Lecture notes: step-by-step changes to a minibinder for a KTSC domain-containing protein

The target is a KTSC domain-containing protein, and the sequence used here may be one domain of it.

Target sequence: MKILEMAESSWIEFVERKDNDVILQTKSGYTYLIKRVPDDVWLEWNIAPSAGAYFVANIRNKYQINKVVG
Starting binder: NFYDESDIIYYKKVVMPKGKTLTLILYRDKKGNGILVAESNFPLSKRIHKQIDLNFKKLDKKAKKKLGIKVVGIYYKTDKGKIYSKKKLNQ

Backbone model:
Amino acid sequence: MKILEMAESSWIEFVERKDNDVILQTKSGYTYLIKRVPDDVWLEWNIAPSAGAYFVANIRNKYQINKVVG
Amino acid sequence: NFYDESDIIYYKKVVMPKGKTLTLILYRDKKGNGILVAESNFPLSKRIHKQIDLNFKKLDKKAKKKLGIKVVGIYYKTDKGKIYSKKKLNQ
């Protein structure tokens, strides 16, 4: 069995759902808390062809984002 | 069932609150052709449906380029067991 992998983001390490929020970890080591992300946006983000492109187009300027020191 | 587990080429399951799931599958049929399936246990909005179609278009291209597999069918299985056949991907 051969498994295809979608291209990962060049700068996002992972996104993680926490209650109604999302934790975004960058590959450069920064952590952000994205507040009050709706479930349908979370689903759409997970199935987007590129997680980074989705963030720029649909997340960055639409939700409150707090930088977490670390 | 649409597929045997041994014929799965791509599998992604998204788990949502209240037991909602969406699963995207690419499998190879007996002729060696690719079949794309979206399975959900909840109603899909038009916006999510369009996003799945975009994902499937990219998977179609990658399957052809990396494995030489032609996708010949796209199916949606909803929470009510209904199956919708769509052939909207470019060949």

Every pose and every verdict on binding below is computed by structure prediction; none is measured.

Step 1 tries K12G/R47N/K62I on the starting binder; binding to the target drops, per the model. Lys12 sits on the binder's first strand, and Arg47 and Lys62 on its helix. All three changes remove a positive charge. The starting binder has no pose the model trusts, and neither does this variant, so there are no reliable contacts to explain the drop. The starting binder remains the current lead.

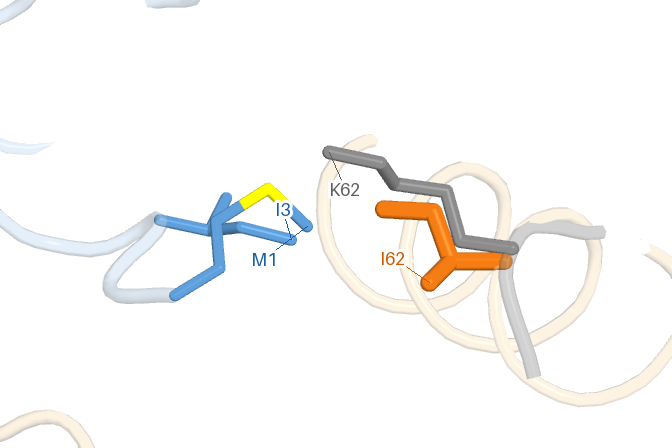
Close-up of K62I, with the old binder laid onto the new pose: old side chain gray, new one orange, target residues Met1 and Ile3 blue. In every panel, a dashed line is a polar contact in that particular model; the discussion ignores those that don't recur across predictions.

Step 2 takes V14I/Q51V/I52V. Predicted outcome: no change in affinity. Val14 is on the first strand; Gln51 and Ile52 are neighbors on the helix. Two of the changes only resize a greasy side chain, while Q51V trades a polar one for a greasy one. The pose is still not trustworthy, so the contacts cannot say whether effects cancel or are simply absent. Nothing is carried forward.

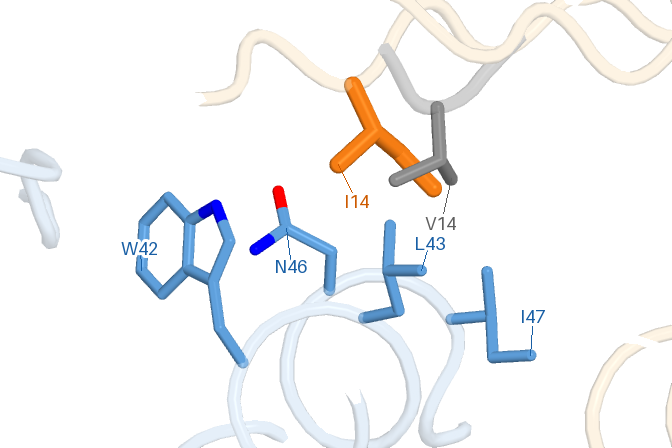
Close-up of V14I with target residues Trp42, Leu43, Asn46 and Ile47.

In step 3, the complex between the target and the L24F/R47W/K58E/L67I variant is predicted to bind less tightly than the current lead. Leu24 lies on the second strand, the other three on the helix. R47W removes a positive charge and K58E reverses one. The target has a stretch rich in Asp and Glu, so losing positive charge may hurt, but with no dependable pose this is only a guess. The lead is unchanged.

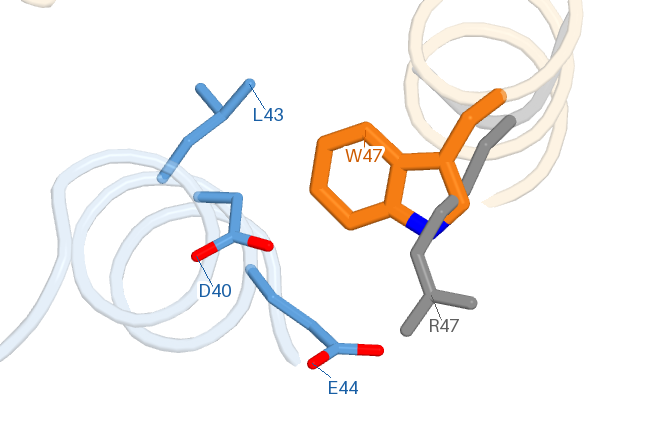
Close-up of R47W, with the old binder laid onto the new pose, and target residues Asp40, Leu43 and Glu44.

Step 4 tries I9A/K12V/V14R/L54F; binding to the target drops, per the model. Three of these positions are on the first strand, and Leu54 is on the helix. I9A shrinks a greasy side chain, K12V removes a charge, V14R adds one and L54F adds an aromatic ring. Putting a long, charged Arg where a compact Val was may be costly, but the four changes come together and no trusted contact singles one out. The lead stays.

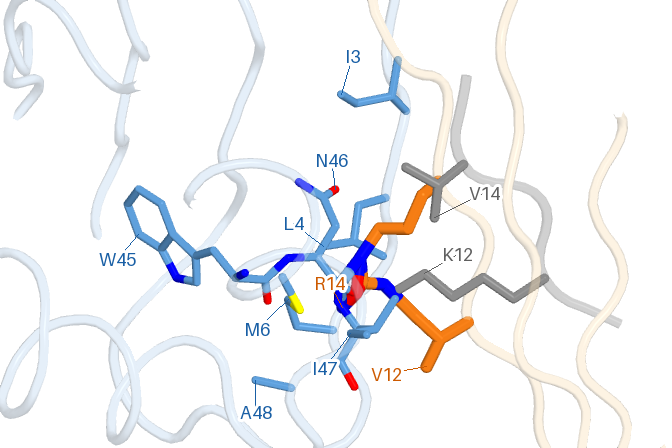
Close-up of V14R and K12V with target residues Ile3, Leu4, Met6, Trp45, Asn46, Ile47 and Ala48.

Step 5 takes L22F/I52F/L54F/L67V. Predicted outcome: no change in affinity. Leu22 is on the second strand, the rest on the helix. Three positions gain an aromatic ring and one gets slightly smaller, yet all stay greasy, which may be why so much added bulk makes no visible difference. Again there are no reliable contacts to check this against, and the lead stays.

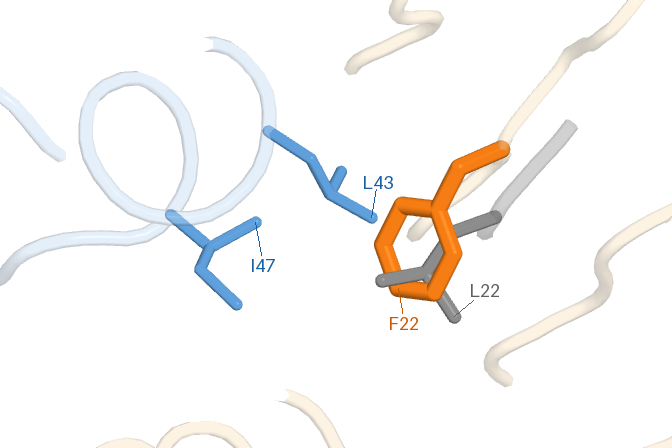
Close-up of L22F with target residues Leu43 and Ile47.

In step 6, the complex between the target and the V14A/L24Y/L54Y/L67I variant is predicted to bind less tightly than the current lead. Val14 loses bulk, and Leu24 and Leu54 each become an aromatic residue with a polar hydroxyl. Either kind of change could weaken a greasy surface, but the model offers no trusted pose and the changes are not separated. The lead stays.

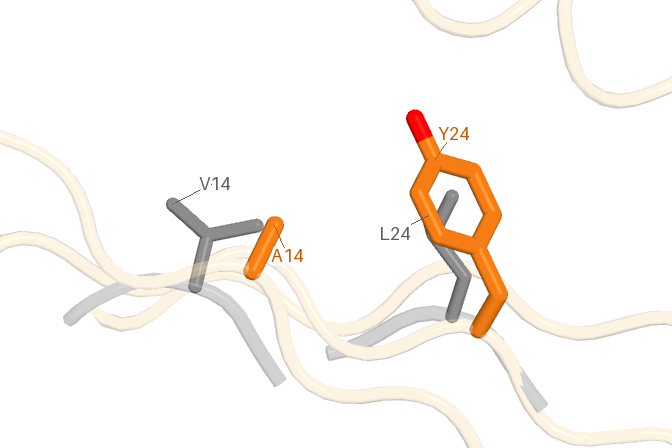
Close-up of V14A and L24Y, with the old binder laid onto the new pose; no target residue is close enough to be drawn.

Step 7 tries Q51A alone; binding to the target rises by a large margin, per the model. A trusted pose now appears, with Ala51 on the helix resting against the target's Glu44 and Ile47. Because this is a single change, the gain belongs to it. The likely reason is size: a small Ala lets the helix sit close where a longer Gln may be in the way. Q51A becomes the current lead.

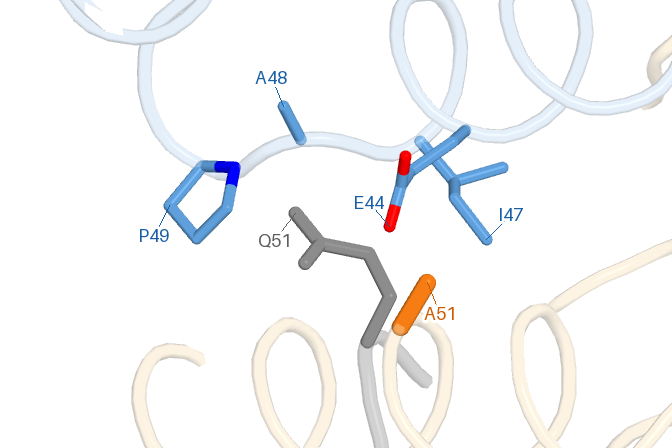
Close-up of Q51A with target residues Glu44, Ile47, Ala48 and Pro49.

Step 8 takes S6D/I8E/A51Q/K62M. Predicted outcome: loss of affinity. Ser6, in a loop, loses its light touch on the target's Met1. Residue 8, on the first strand, only grazes Met1 and Lys2, as Ile or as Glu. Met62 keeps Met6 and adds Leu4. Gln51 still lies against Glu44 and Ile47 and also reaches Ala48, so the contact list alone does not explain the loss. The return of the bulkier Gln is a reasonable suspect, given step 7. The lead stays.

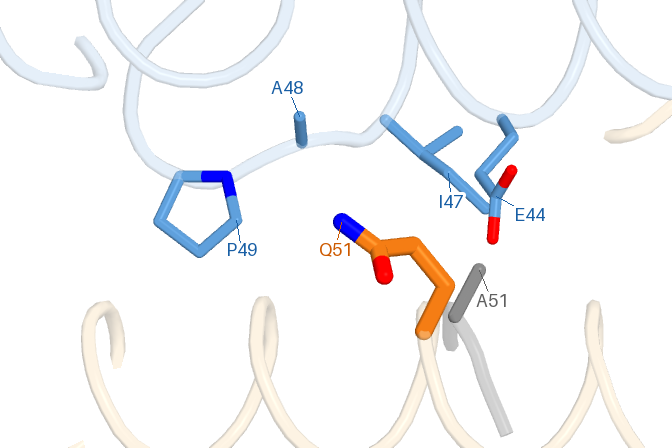
Close-up of A51Q with target residues Glu44, Ile47, Ala48 and Pro49.

In step 9, the complex between the target and the I9M/V14T variant is predicted to bind as tightly as the current lead. Ile9 pairs backbone to backbone with the target's Ile3 and Leu4 and packs against both; Met9 keeps only the Leu4 pairing and leans on Lys2 instead. Thr14 keeps Val14's contacts with Leu43 and Asn46, and adds Trp42 and a hydrogen bond to Asn46. The loss at 9 and the gain at 14 may offset each other. Neither is carried forward.

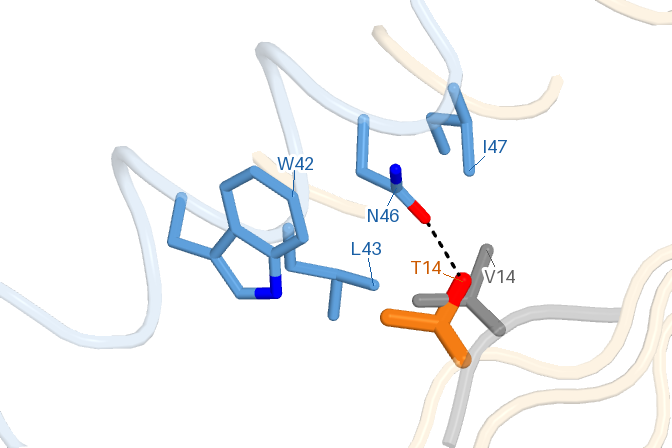
Close-up of V14T with target residues Trp42, Leu43, Asn46 and Ile47.

Step 10 tries M16A/R28K/H49I/A51R; binding to the target drops, per the model, and the trusted pose disappears. In the lead, Met16 on the first strand covers the target's Asp39, Trp42 and Leu43, and Ala51 sits on Glu44 and Ile47; Arg28 and His49 make no lasting contact. A long Arg at 51 probably crowds a spot that suits Ala, though M16A also gives up greasy surface. The lead stays.

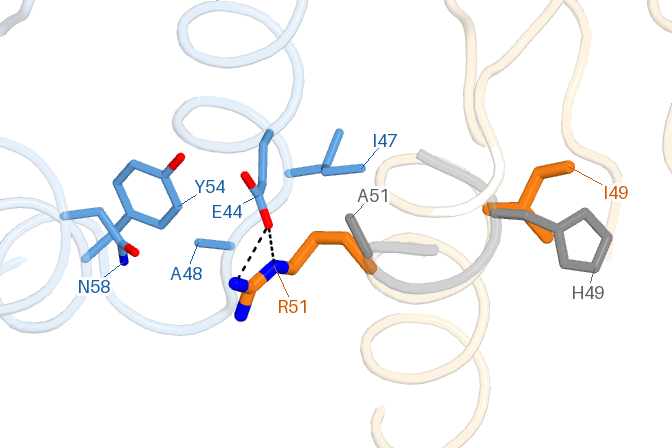
Close-up of A51R and H49I with target residues Glu44, Ile47, Ala48, Tyr54 and Asn58.

Step 11 takes D7L/L26M/N55D. Predicted outcome: loss of affinity. Asp7 and Leu26, on the first and second strands, lose their faint touches on the target's Met1 and Leu4. On the helix, Asn55's side chain hydrogen-bonds to the backbone of Ile47; Asp55 only grazes Ile47 and Met6. Elsewhere, Ile9 comes off Leu4 and Leu22 off Ile47, while Lys20 gains a salt bridge with Asp39, Ser45 a hydrogen bond to Asp40, and Val15's backbone one to Trp42. The new polar contacts apparently do not repay the lost ones. The lead stays.

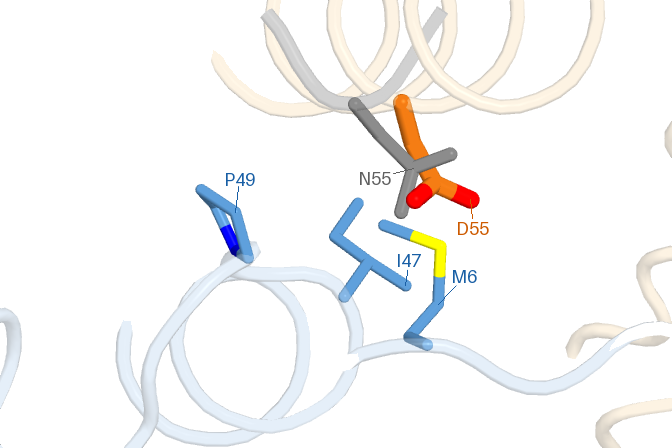
Close-up of N55D with target residues Met6, Ile47 and Pro49.

In step 12, the complex between the target and the G19D/K62M variant is predicted to bind more tightly than the current lead. Residue 19, in a loop, has no steady target contact before or after. On the helix, Lys62 lies on the target's Met6, and Met62 covers both Met6 and Leu4. A greasy Met plausibly suits these greasy neighbors better than a charged Lys, but G19D is not tested apart. Both changes are carried forward.

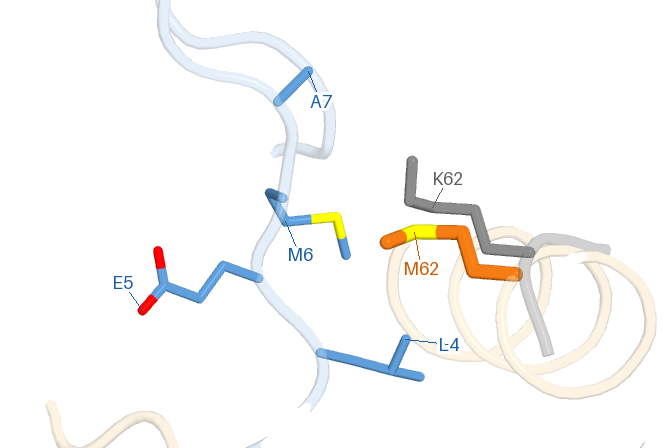
Close-up of K62M with target residues Leu4, Glu5, Met6 and Ala7.

Step 13 tries Y11F/L26E/R47H; binding to the target drops sharply, per the model. Arg47 on the helix has salt bridges with the target's Asp40 and Glu44; His47 keeps only Glu44, through a hydrogen bond and packing. Phe11 gives up Tyr11's packing on Lys2 for a backbone pairing with Leu4, and Glu26 loses a light touch on Leu4. Ile9, Tyr10 and Leu67 also come off Leu4, though Tyr10 finds Met6. His usually carries less positive charge than Arg, which may weaken its hold on acidic residues. The lead stays.

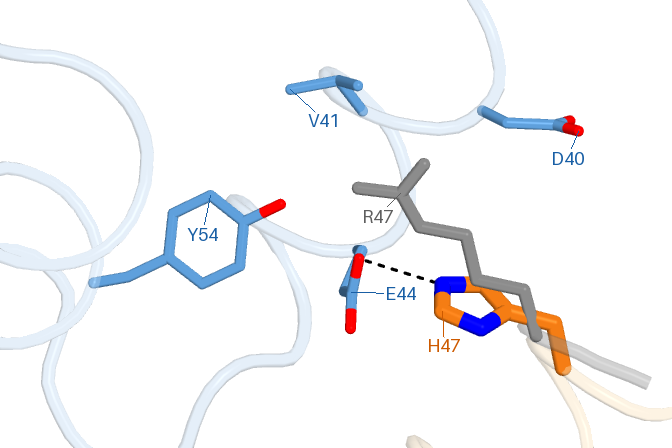
Close-up of R47H with target residues Asp40, Val41, Glu44 and Tyr54.

Step 14 takes I9V/Y10L. Predicted outcome: a large loss of affinity. Val9 drops both backbone pairings and its packing on the target's Leu4, and only grazes Met1 and Lys2. Leu10 still lies on Leu4, as Tyr10 does. Lys58, Leu59 and Met62 all leave Met6, while the side chains of Lys12 and Lys58 gain hydrogen bonds to the backbones of Asn46 and Pro49. Lost greasy contact around Leu4 and Met6 likely outweighs those bonds. The lead stays.

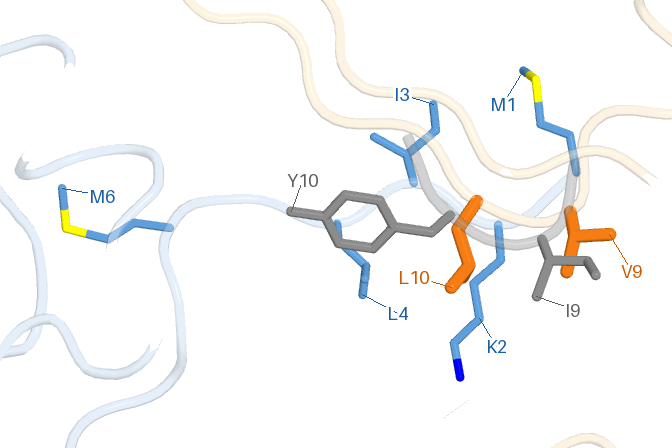
Close-up of I9V and Y10L with target residues Met1, Lys2, Ile3, Leu4 and Met6.

In step 15, the complex between the target and the I9V/M16L/L54I variant is predicted to bind more tightly than the current lead. Here Val9 keeps its backbone pairing with the target's Leu4 and its packing there, losing only the Ile3 pairing, so Val at 9 is not ruinous in itself. Leu16 touches Asp39, Trp42 and Leu43 lightly, where Met16 packs on Leu43. Ile54 settles firmly on Pro49, which Leu54 only grazes; that extra greasy contact may help. All three changes are carried forward.

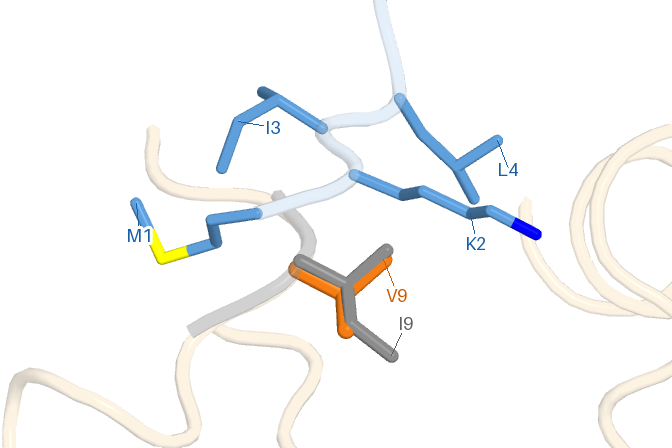
Close-up of I9V with target residues Met1, Lys2, Ile3 and Leu4.

Step 16 tries E5D/I8E/V9I/K20R; binding to the target rises, per the model. Ile9 regains the pairing with the target's Ile3 and packs on both Ile3 and Leu4. Arg20, on the second strand, forms a salt bridge with Asp39, where Lys20 has no steady contact in the lead. Glu8 still only grazes the target, Asp5 touches nothing, and Leu67 shifts from Lys2 to Ile3. The opposite charges of Arg20 and Asp39 offer a plausible reason, but the four changes are not separated. All are carried forward.

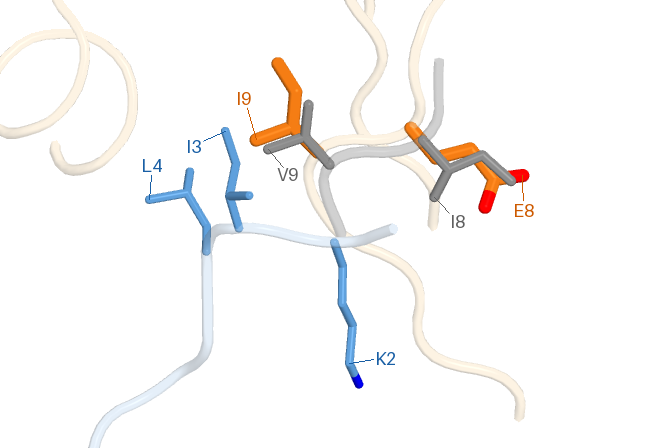
Close-up of V9I and I8E with target residues Lys2, Ile3 and Leu4.

This last variant is the overall best, predicted to bind far better than the starting binder, with a confident interface.

Final design: NFYDDSDEIYYKKVVLPKDRTLTLILYRDKKGNGILVAESNFPLSKRIHKAIDINFKKLDKMAKKKLGIKVVGIYYKTDKGKIYSKKKLNQ

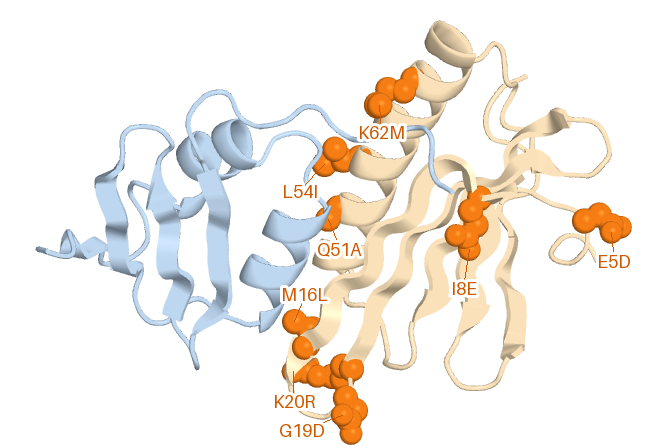
The whole final complex, with the target pale blue, the binder pale orange, and the side chains that differ from the start shown as orange spheres.

What does this target want from a binder, as far as the predictions go? The clearest lesson is position 51, which favors a small Ala against the target's Glu44 and Ile47; Gln is clearly worse there, and Arg appears only in a losing set. Position 47 favors Arg facing acidic Glu44: Asn, Trp and His all come in losing sets. Position 20 can add a second charge pair, with Asp39. Position 55 favors Asn, whose side chain bonds to Ile47's backbone.

The rest is mostly greasy. Position 9 favors Ile, pairing with Ile3 and Leu4, though Val is tolerated in one setting. Position 14 favors a compact side chain such as Val, with Ile or Thr looking neutral and Ala or Arg suspect. Met at 62 covers Leu4 and Met6, and Ile at 54 meets Pro49, but both come with mixed or bundled evidence. The predictions advise against bulk at 51, lost positive charge at 47, and anything that loosens the contacts around Leu4 and Met6.